# Side-chain substitutions in a minibinder for a phycobilisome protein

The target was a phycobilisome protein from Cyanophyceae.

Target sequence: MQAELNELLVQAENRYLQTEELLGFKSYAETLAQRLKIYEFLRDREVVIFQPIADQIQTQFPQEKQERLEQILQQWILIFRHSAMAMLLNDSKYLQERVIDWLLGLVQAHNSQAIDTQVYQLLNTRLNELLSPKALIFLQPFLEQVKTHLLEPGTQKSTR

Starting binder sequence: NEEYTEEELKKGLGHVLYQAIKNKDHLKNQMTNKEIKEQMKIVKLAIYVLKKNPDEDDEEYIKLLEKLYKALKQILKERKKQ

Predicted structure:
Amino acid sequence: MQAELNELLVQAENRYLQTEELLGFKSYAETLAQRLKIYEFLRDREVVIFQPIADQIQTQFPQEKQERLEQILQQWILIFRHSAMAMLLNDSKYLQERVIDWLLGLVQAHNSQAIDTQVYQLLNTRLNELLSPKALIFLQPFLEQVKTHLLEPGTQKSTR
Amino acid sequence: NEEYTEEELKKGLGHVLYQAIKNKDHLKNQMTNKEIKEQMKIVKLAIYVLKKNPDEDDEEYIKLLEKLYKALKQILKERKKQ
């Protein structure tokens, strides 16, 4: 999408765009505004999203040190913020390069997959409760990217 | 619960959320100047296209995108004052 948009912008500097090209970009422009509405909603609702997750993780992993659960929660807030930005930009490469590639080593070193899997599941539950199905369609590809690359052991699918 | 008090946020793991909210740098800190300039070009073209081919909801979309454009421009302006 980003590469196609950049090419269209370059072509518009050199020629009039065809009707099909204009209609395709108009659709992109409308979805950008919709993505912005969703981004602002997520930004303003972080506490409503994460406080129940924090409460549940503390109950479900009483054997874990509180410092460890705090670090994991901080990482998931970061993942969430960048997933929302990736959704706004409609750019899976942003999410991969800024967050996923960096965190993969930390998740493995922390041996935290069970906790991470539970946080991810609770996050999806919260987002299904708070977002319309339309809004979820915009965010879901980036949440799936997180699941595939951080939570599934031993195999990575690169997204380009 | 749409809203939590400061005392509620400080209990247990909630203190992590309290600190995250205090260090709120969303759009402003997530983008380089190059990325901001690229997005401004995209947003400007999007506004132009919607104005030339308006549909029933496009006035709201145009206003949202103009807000985004101004926010991005303001970030660059503030960074230059440094």

All structures and outcomes described here were predicted computationally, and none was tested by experiment.

## 1. I to S at position 21

The first mutant, I to S at position 21, outperformed the starting design in silico by a wide margin. In the binder's second helix, I21 had rested against target V47, whereas serine only grazed V47 and R81. Nearby, binder L17 gained contact with target L73, and the backbone of binder N23 formed a hydrogen bond to target R81. The smaller side chain may have let this segment settle more favorably. The mutant became the working design.

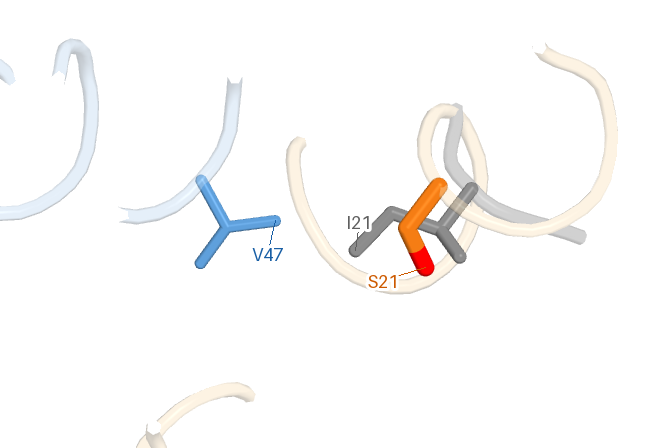
I to S at position 21, with the old side chain in gray, the new one in orange and target V47 in blue. Throughout, dashed lines are the polar contacts of just the one model drawn; the text counts only contacts that most of the models share.

## 2. Q to L at position 30

Changing Q to L at position 30 was predicted to be advantageous. This third-helix glutamine had touched target H82 and hydrogen-bonded to it. Leucine gave up that bond but packed against target R81, H82 and M85, while its backbone bonded to Y94 as well as R98. Binder E35 also gained contact with Y94. Broader nonpolar packing apparently outweighed the lost polar interaction, and the substitution was kept.

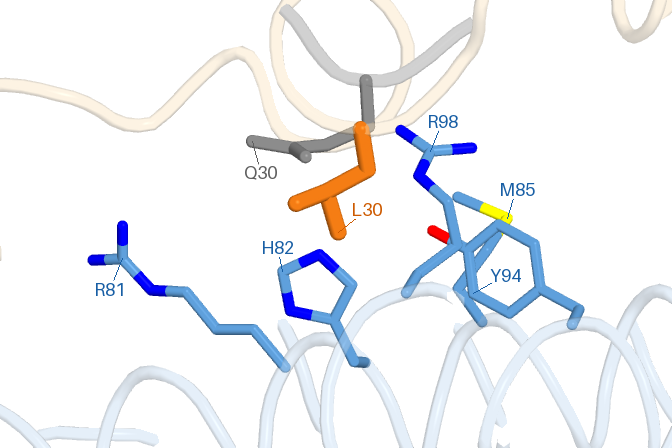
Q to L at position 30, among target R81, H82, M85, Y94 and R98.

## 3. E to K at position 2

A charge reversal, E to K at position 2, made no appreciable difference in silico. The glutamate, in the binder's opening loop, had only brushed target R45 and V48, and lysine found no lasting partner. Charge seemed to matter little so far out on the rim. The working design retained E2.

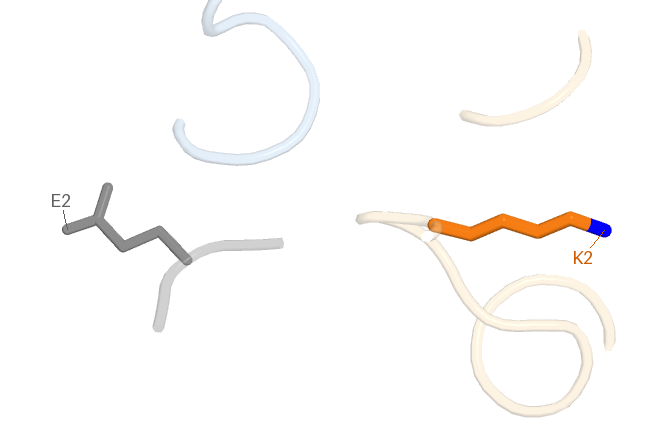
E to K at position 2, with the old binder laid onto the new pose and no target residue near enough to draw.

## 4. K to M at position 41

The substitution of K to M at position 41 was predicted to be tolerated, without benefit. Lysine in the fourth helix had made no steady contact, and methionine scarcely reached target E13, so the added hydrophobicity probably found little to cover. Elsewhere, binder L17 lost contact with target L73. The change was not kept.

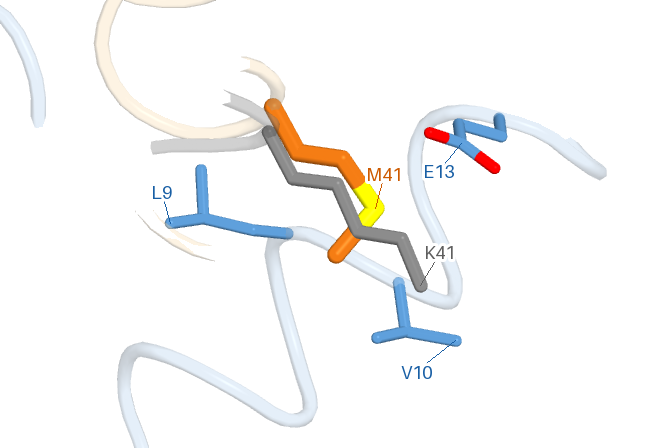
K to M at position 41, near target L9, V10 and E13.

## 5. L to S at position 50 and L to V at position 64

Together, L to S at position 50 and L to V at position 64 were predicted to be severely damaging. Binder L50 had packed the fourth helix against target A29, which serine hardly reached. In the fifth helix, valine met target A33 and L36 in place of K37, and binder Y61 lost both its packing and its hydrogen bond with target Q34. Shortening two leucines plausibly loosened these helices, though the blame could not be divided. Both leucines stayed.

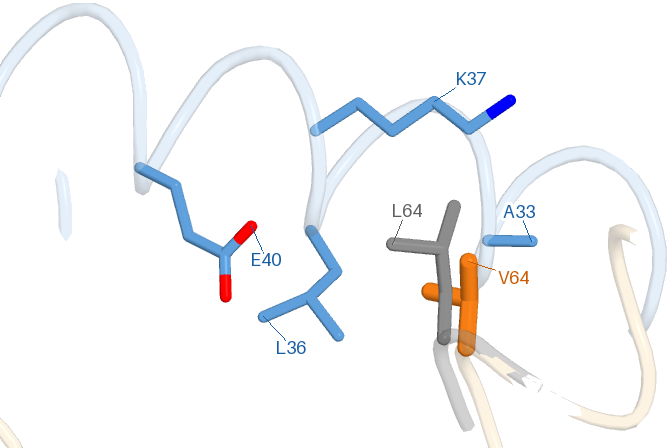
L to V at position 64, beside target A33, L36, K37 and E40.

## 6. V to D at position 16

With V to D at position 16, the binder underperformed the working design in silico. Valine in the second helix had fitted against target E70, L73 and Q74. Aspartate lost that packing and brought a negative charge close to E70, while binder L13 and A20 lost contact with target I57 and I77, respectively. Repulsion and the cost of taking a carboxylate out of water were likely causes. The mutant was set aside.

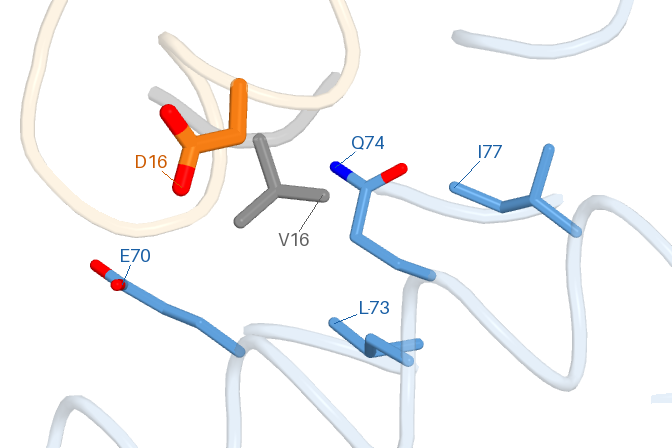
V to D at position 16, facing target E70, L73, Q74 and I77.

## 7. Y to N at position 4 and K to G at position 67

Combining Y to N at position 4 with K to G at position 67 left predicted performance about level. The loop tyrosine had lain against target V47, V48 and Q51, and the fifth-helix lysine had just reached target E40. Neither replacement held a contact, although binder K41 gained a salt bridge to target E13. Either the lost interactions contributed little or the new one offset them. The working design was unchanged.

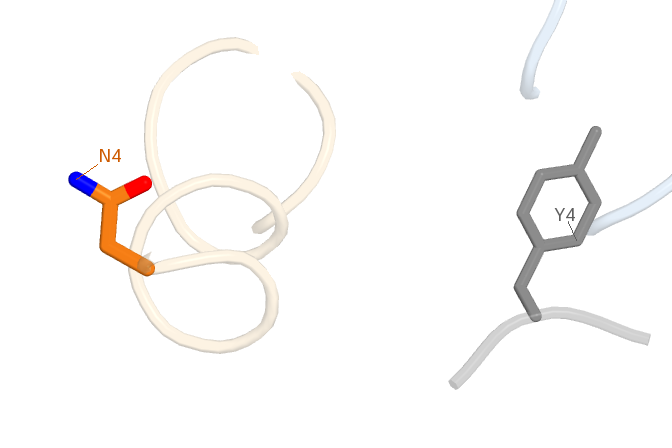
Y to N at position 4, with the old binder overlaid on the new pose and no target residue within drawing distance.

## 8. Y to T at position 61

The mutant carrying Y to T at position 61 underperformed in silico. From the fifth helix, tyrosine had spanned target E30, A33 and Q34 and hydrogen-bonded to Q34. Threonine reached only A33. An unfavorable approach between binder D55 and target E30 also disappeared, but this apparently could not repay the loss of the ring's reach and hydrogen bond. Y61 was retained.

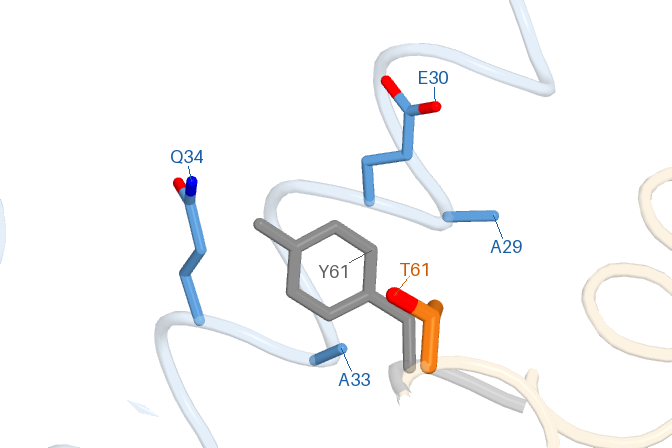
Y to T at position 61, alongside target A29, E30, A33 and Q34.

## 9. L to P at position 27 and A to L at position 46

The pairing of L to P at position 27 and A to L at position 46 was predicted to be highly damaging. Binder L27 had contacted target Y39 and M85, and binder A46 had sat against target A29. The mutant could not be placed reliably on the target, so its contacts were unknown. Proline could have disrupted the third helix, and leucine could have crowded a space suited to alanine. Neither was adopted.

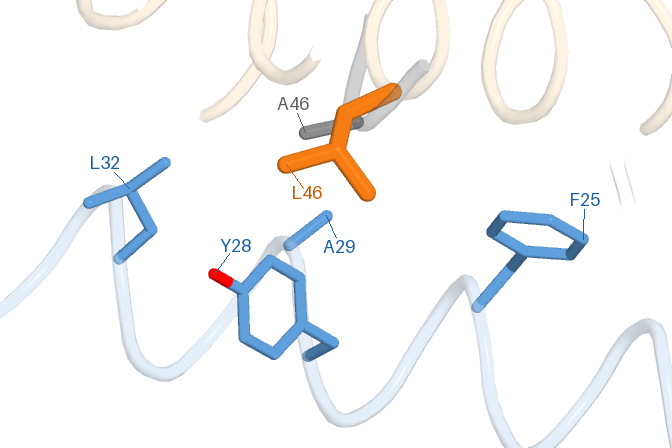
A to L at position 46, with target F25, Y28, A29 and L32.

## 10. L to M at position 27 and V to R at position 49

A mutant with L to M at position 27 and V to R at position 49 greatly underperformed in silico. Its bound arrangement was too uncertain to interpret. Binder V49 had packed against target F25 and K26, where arginine would bring bulk and a positive charge beside a lysine. That seemed the harsher substitution, but methionine might also have fitted poorly against target Y39 and M85. Both were discarded.

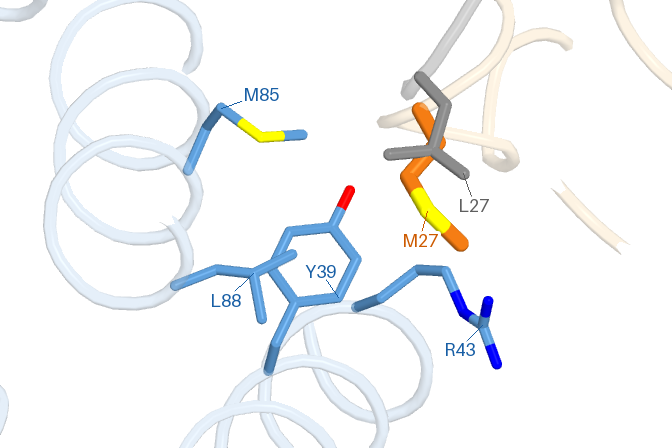
L to M at position 27, with target Y39, R43, M85 and L88.

## 11. L to F at position 17 and A to L at position 20

Two enlargements in the second helix, L to F at position 17 and A to L at position 20, were predicted to be damaging. Phenylalanine kept target F50, Q51, L73 and I77 as neighbors and added A54, while L20 preserved alanine's contacts with target I77 and R81. Among other shifts, binder L13 traded target I57 for Q66 and L73, and binder V16 lost L73. The contacts did not clearly explain the decline, although crowding was possible. The pair was dropped.

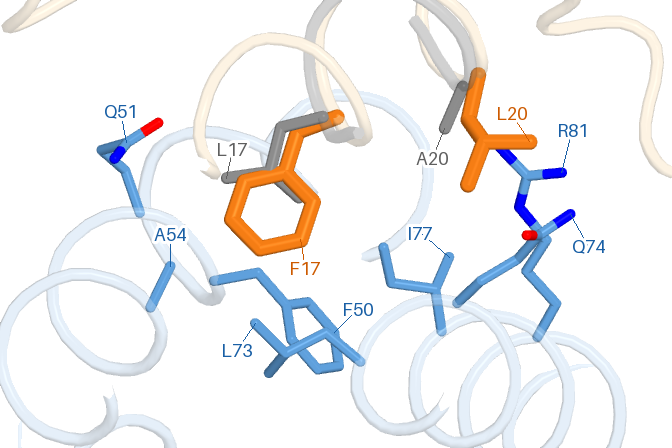
L to F at position 17 and A to L at position 20, against target F50, Q51, A54, L73, Q74, I77 and R81.

## 12. L to R at position 64

Substituting L to R at position 64 was predicted to be neutral. Arginine preserved leucine's packing against target K37 and formed a salt bridge with target E40. However, it also placed its positive charge near K37, and binder E60 lost its salt bridge to that lysine. Gains and losses may have cancelled, and L64 remained.

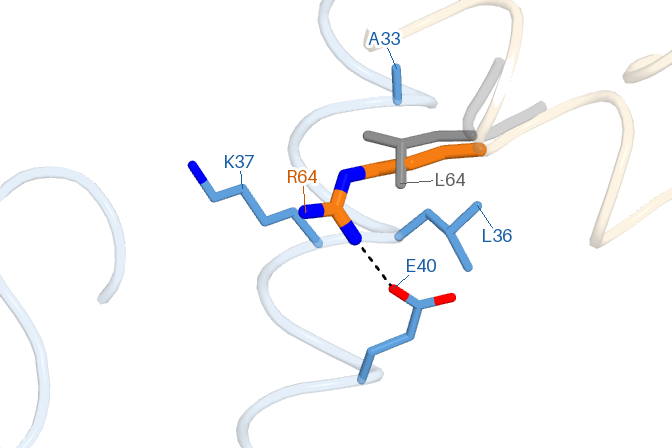
L to R at position 64, near target A33, L36, K37 and E40.

## 13. E to V at position 35

The E to V substitution at position 35 performed on a par with the working design in silico. Glutamate in the fourth helix had touched target Y94 and paired with R98, whereas valine packed against target L89. An exposed salt bridge often contributes little because water competes for both charges, so a small nonpolar contact may have been a fair exchange. It was not carried forward.

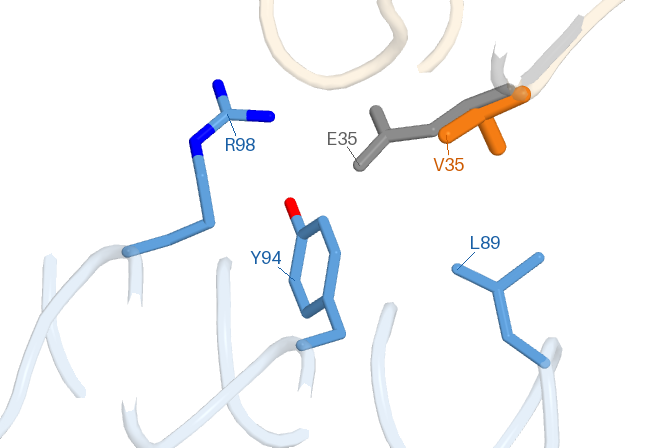
E to V at position 35, beside target L89, Y94 and R98.

## 14. L to R at position 27 and L to K at position 30

Introducing L to R at position 27 with L to K at position 30 was predicted to be very damaging. Arginine lost the packing against target Y39 and M85, and lysine kept only a backbone hydrogen bond to target R98. Binder H26 and M31 lost contacts too. The patch around target M85 appeared to need nonpolar partners, and nearby arginines on the target may have repelled the new charges. Neither substitution was tested alone or retained.

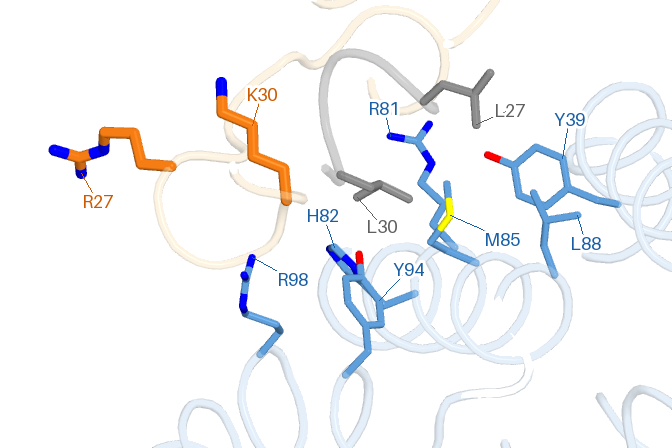
L to R at position 27 and L to K at position 30, among target Y39, R81, H82, M85, L88, Y94 and R98.

## 15. K to D at position 24

Little changed in silico with K to D at position 24. The loop lysine had only skimmed target R43, and aspartate made no stable contact despite its complementary charge. The position was presumably too loosely engaged to support an ion pair. The working design kept K24.

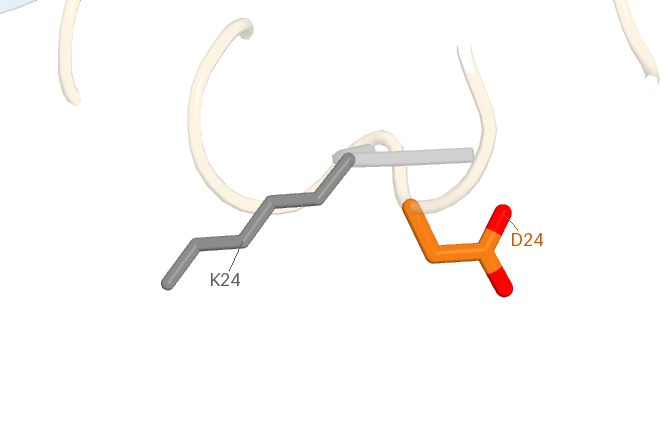
K to D at position 24, with no target residue close enough to show.

## 16. H to W at position 26 and M to L at position 31

The mutant combining H to W at position 26 and M to L at position 31 outperformed the working design in silico. Histidine in the third helix had packed against target Y39, R43 and R81. Tryptophan lost its hydrogen bond to R81 but kept those neighbors and extended to E46 and F80. In the adjoining loop, leucine held methionine's contact with target M85 and added Y94. Fuller coverage probably helped, though neither substitution could be credited alone. Both entered the working design.

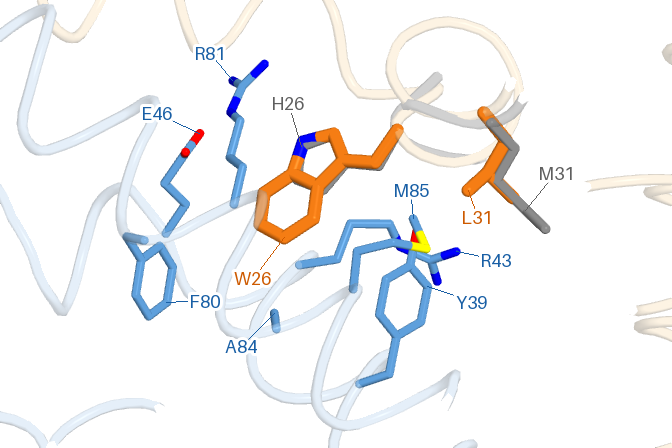
H to W at position 26 and M to L at position 31, with target Y39, R43, E46, F80, R81, A84 and M85.

## 17. E to W at position 60

Exchanging E to W at position 60 was predicted to be tolerated but brought no gain. The fifth-helix glutamate had formed a salt bridge with target K37, whereas tryptophan found no steady partner. The bridge seemed dispensable, and the large ring apparently had no surface to cover. E60 stayed.

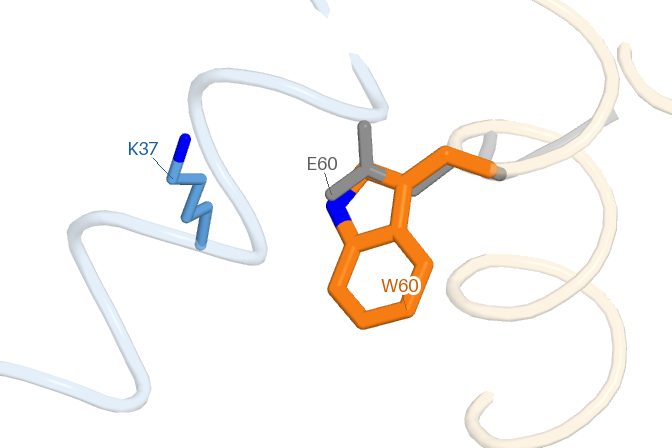
E to W at position 60, near target K37.

## What the predictions favored

The best design was mutant 16, which far outperformed the start in silico and had a confidently predicted interface. It carried I to S at position 21, H to W at position 26, Q to L at position 30 and M to L at position 31.

Final binder sequence: NEEYTEEELKKGLGHVLYQASKNKDWLKNLLTNKEIKEQMKIVKLAIYVLKKNPDEDDEEYIKLLEKLYKALKQILKERKKQ

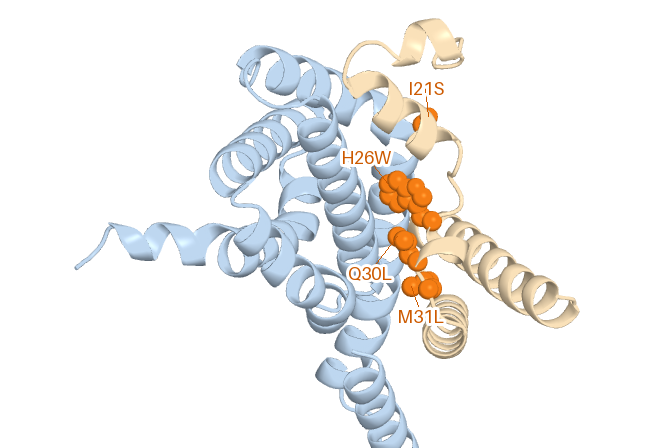
The final complex, with the target in pale blue, the binder in pale orange and side chains that differ from the start as orange spheres.

The predictions favored well-fitted, largely nonpolar side chains in three regions. In the binder's second helix, L13, V16, L17 and A20 covered the target surface around F50, L73 and I77, with a small serine preferred to isoleucine at position 21. Around target Y39, R81, M85 and Y94, the favored binder combination was a large aromatic at position 26 and leucines at 27, 30 and 31. Along target F25 to K37, it was a small A46, aliphatic V49 and L50, and a hydrogen-bonding Y61, although only the tyrosine was varied alone.

The predictions argued against an acid at binder position 16 and a short side chain at 61. Paired substitutions also cautioned, less specifically, against extra bulk at 17, 20 and 46, positive charges at 27, 30 and 49, proline at 27 and serine at 50. Changing peripheral charges or individual salt bridges made little predicted difference.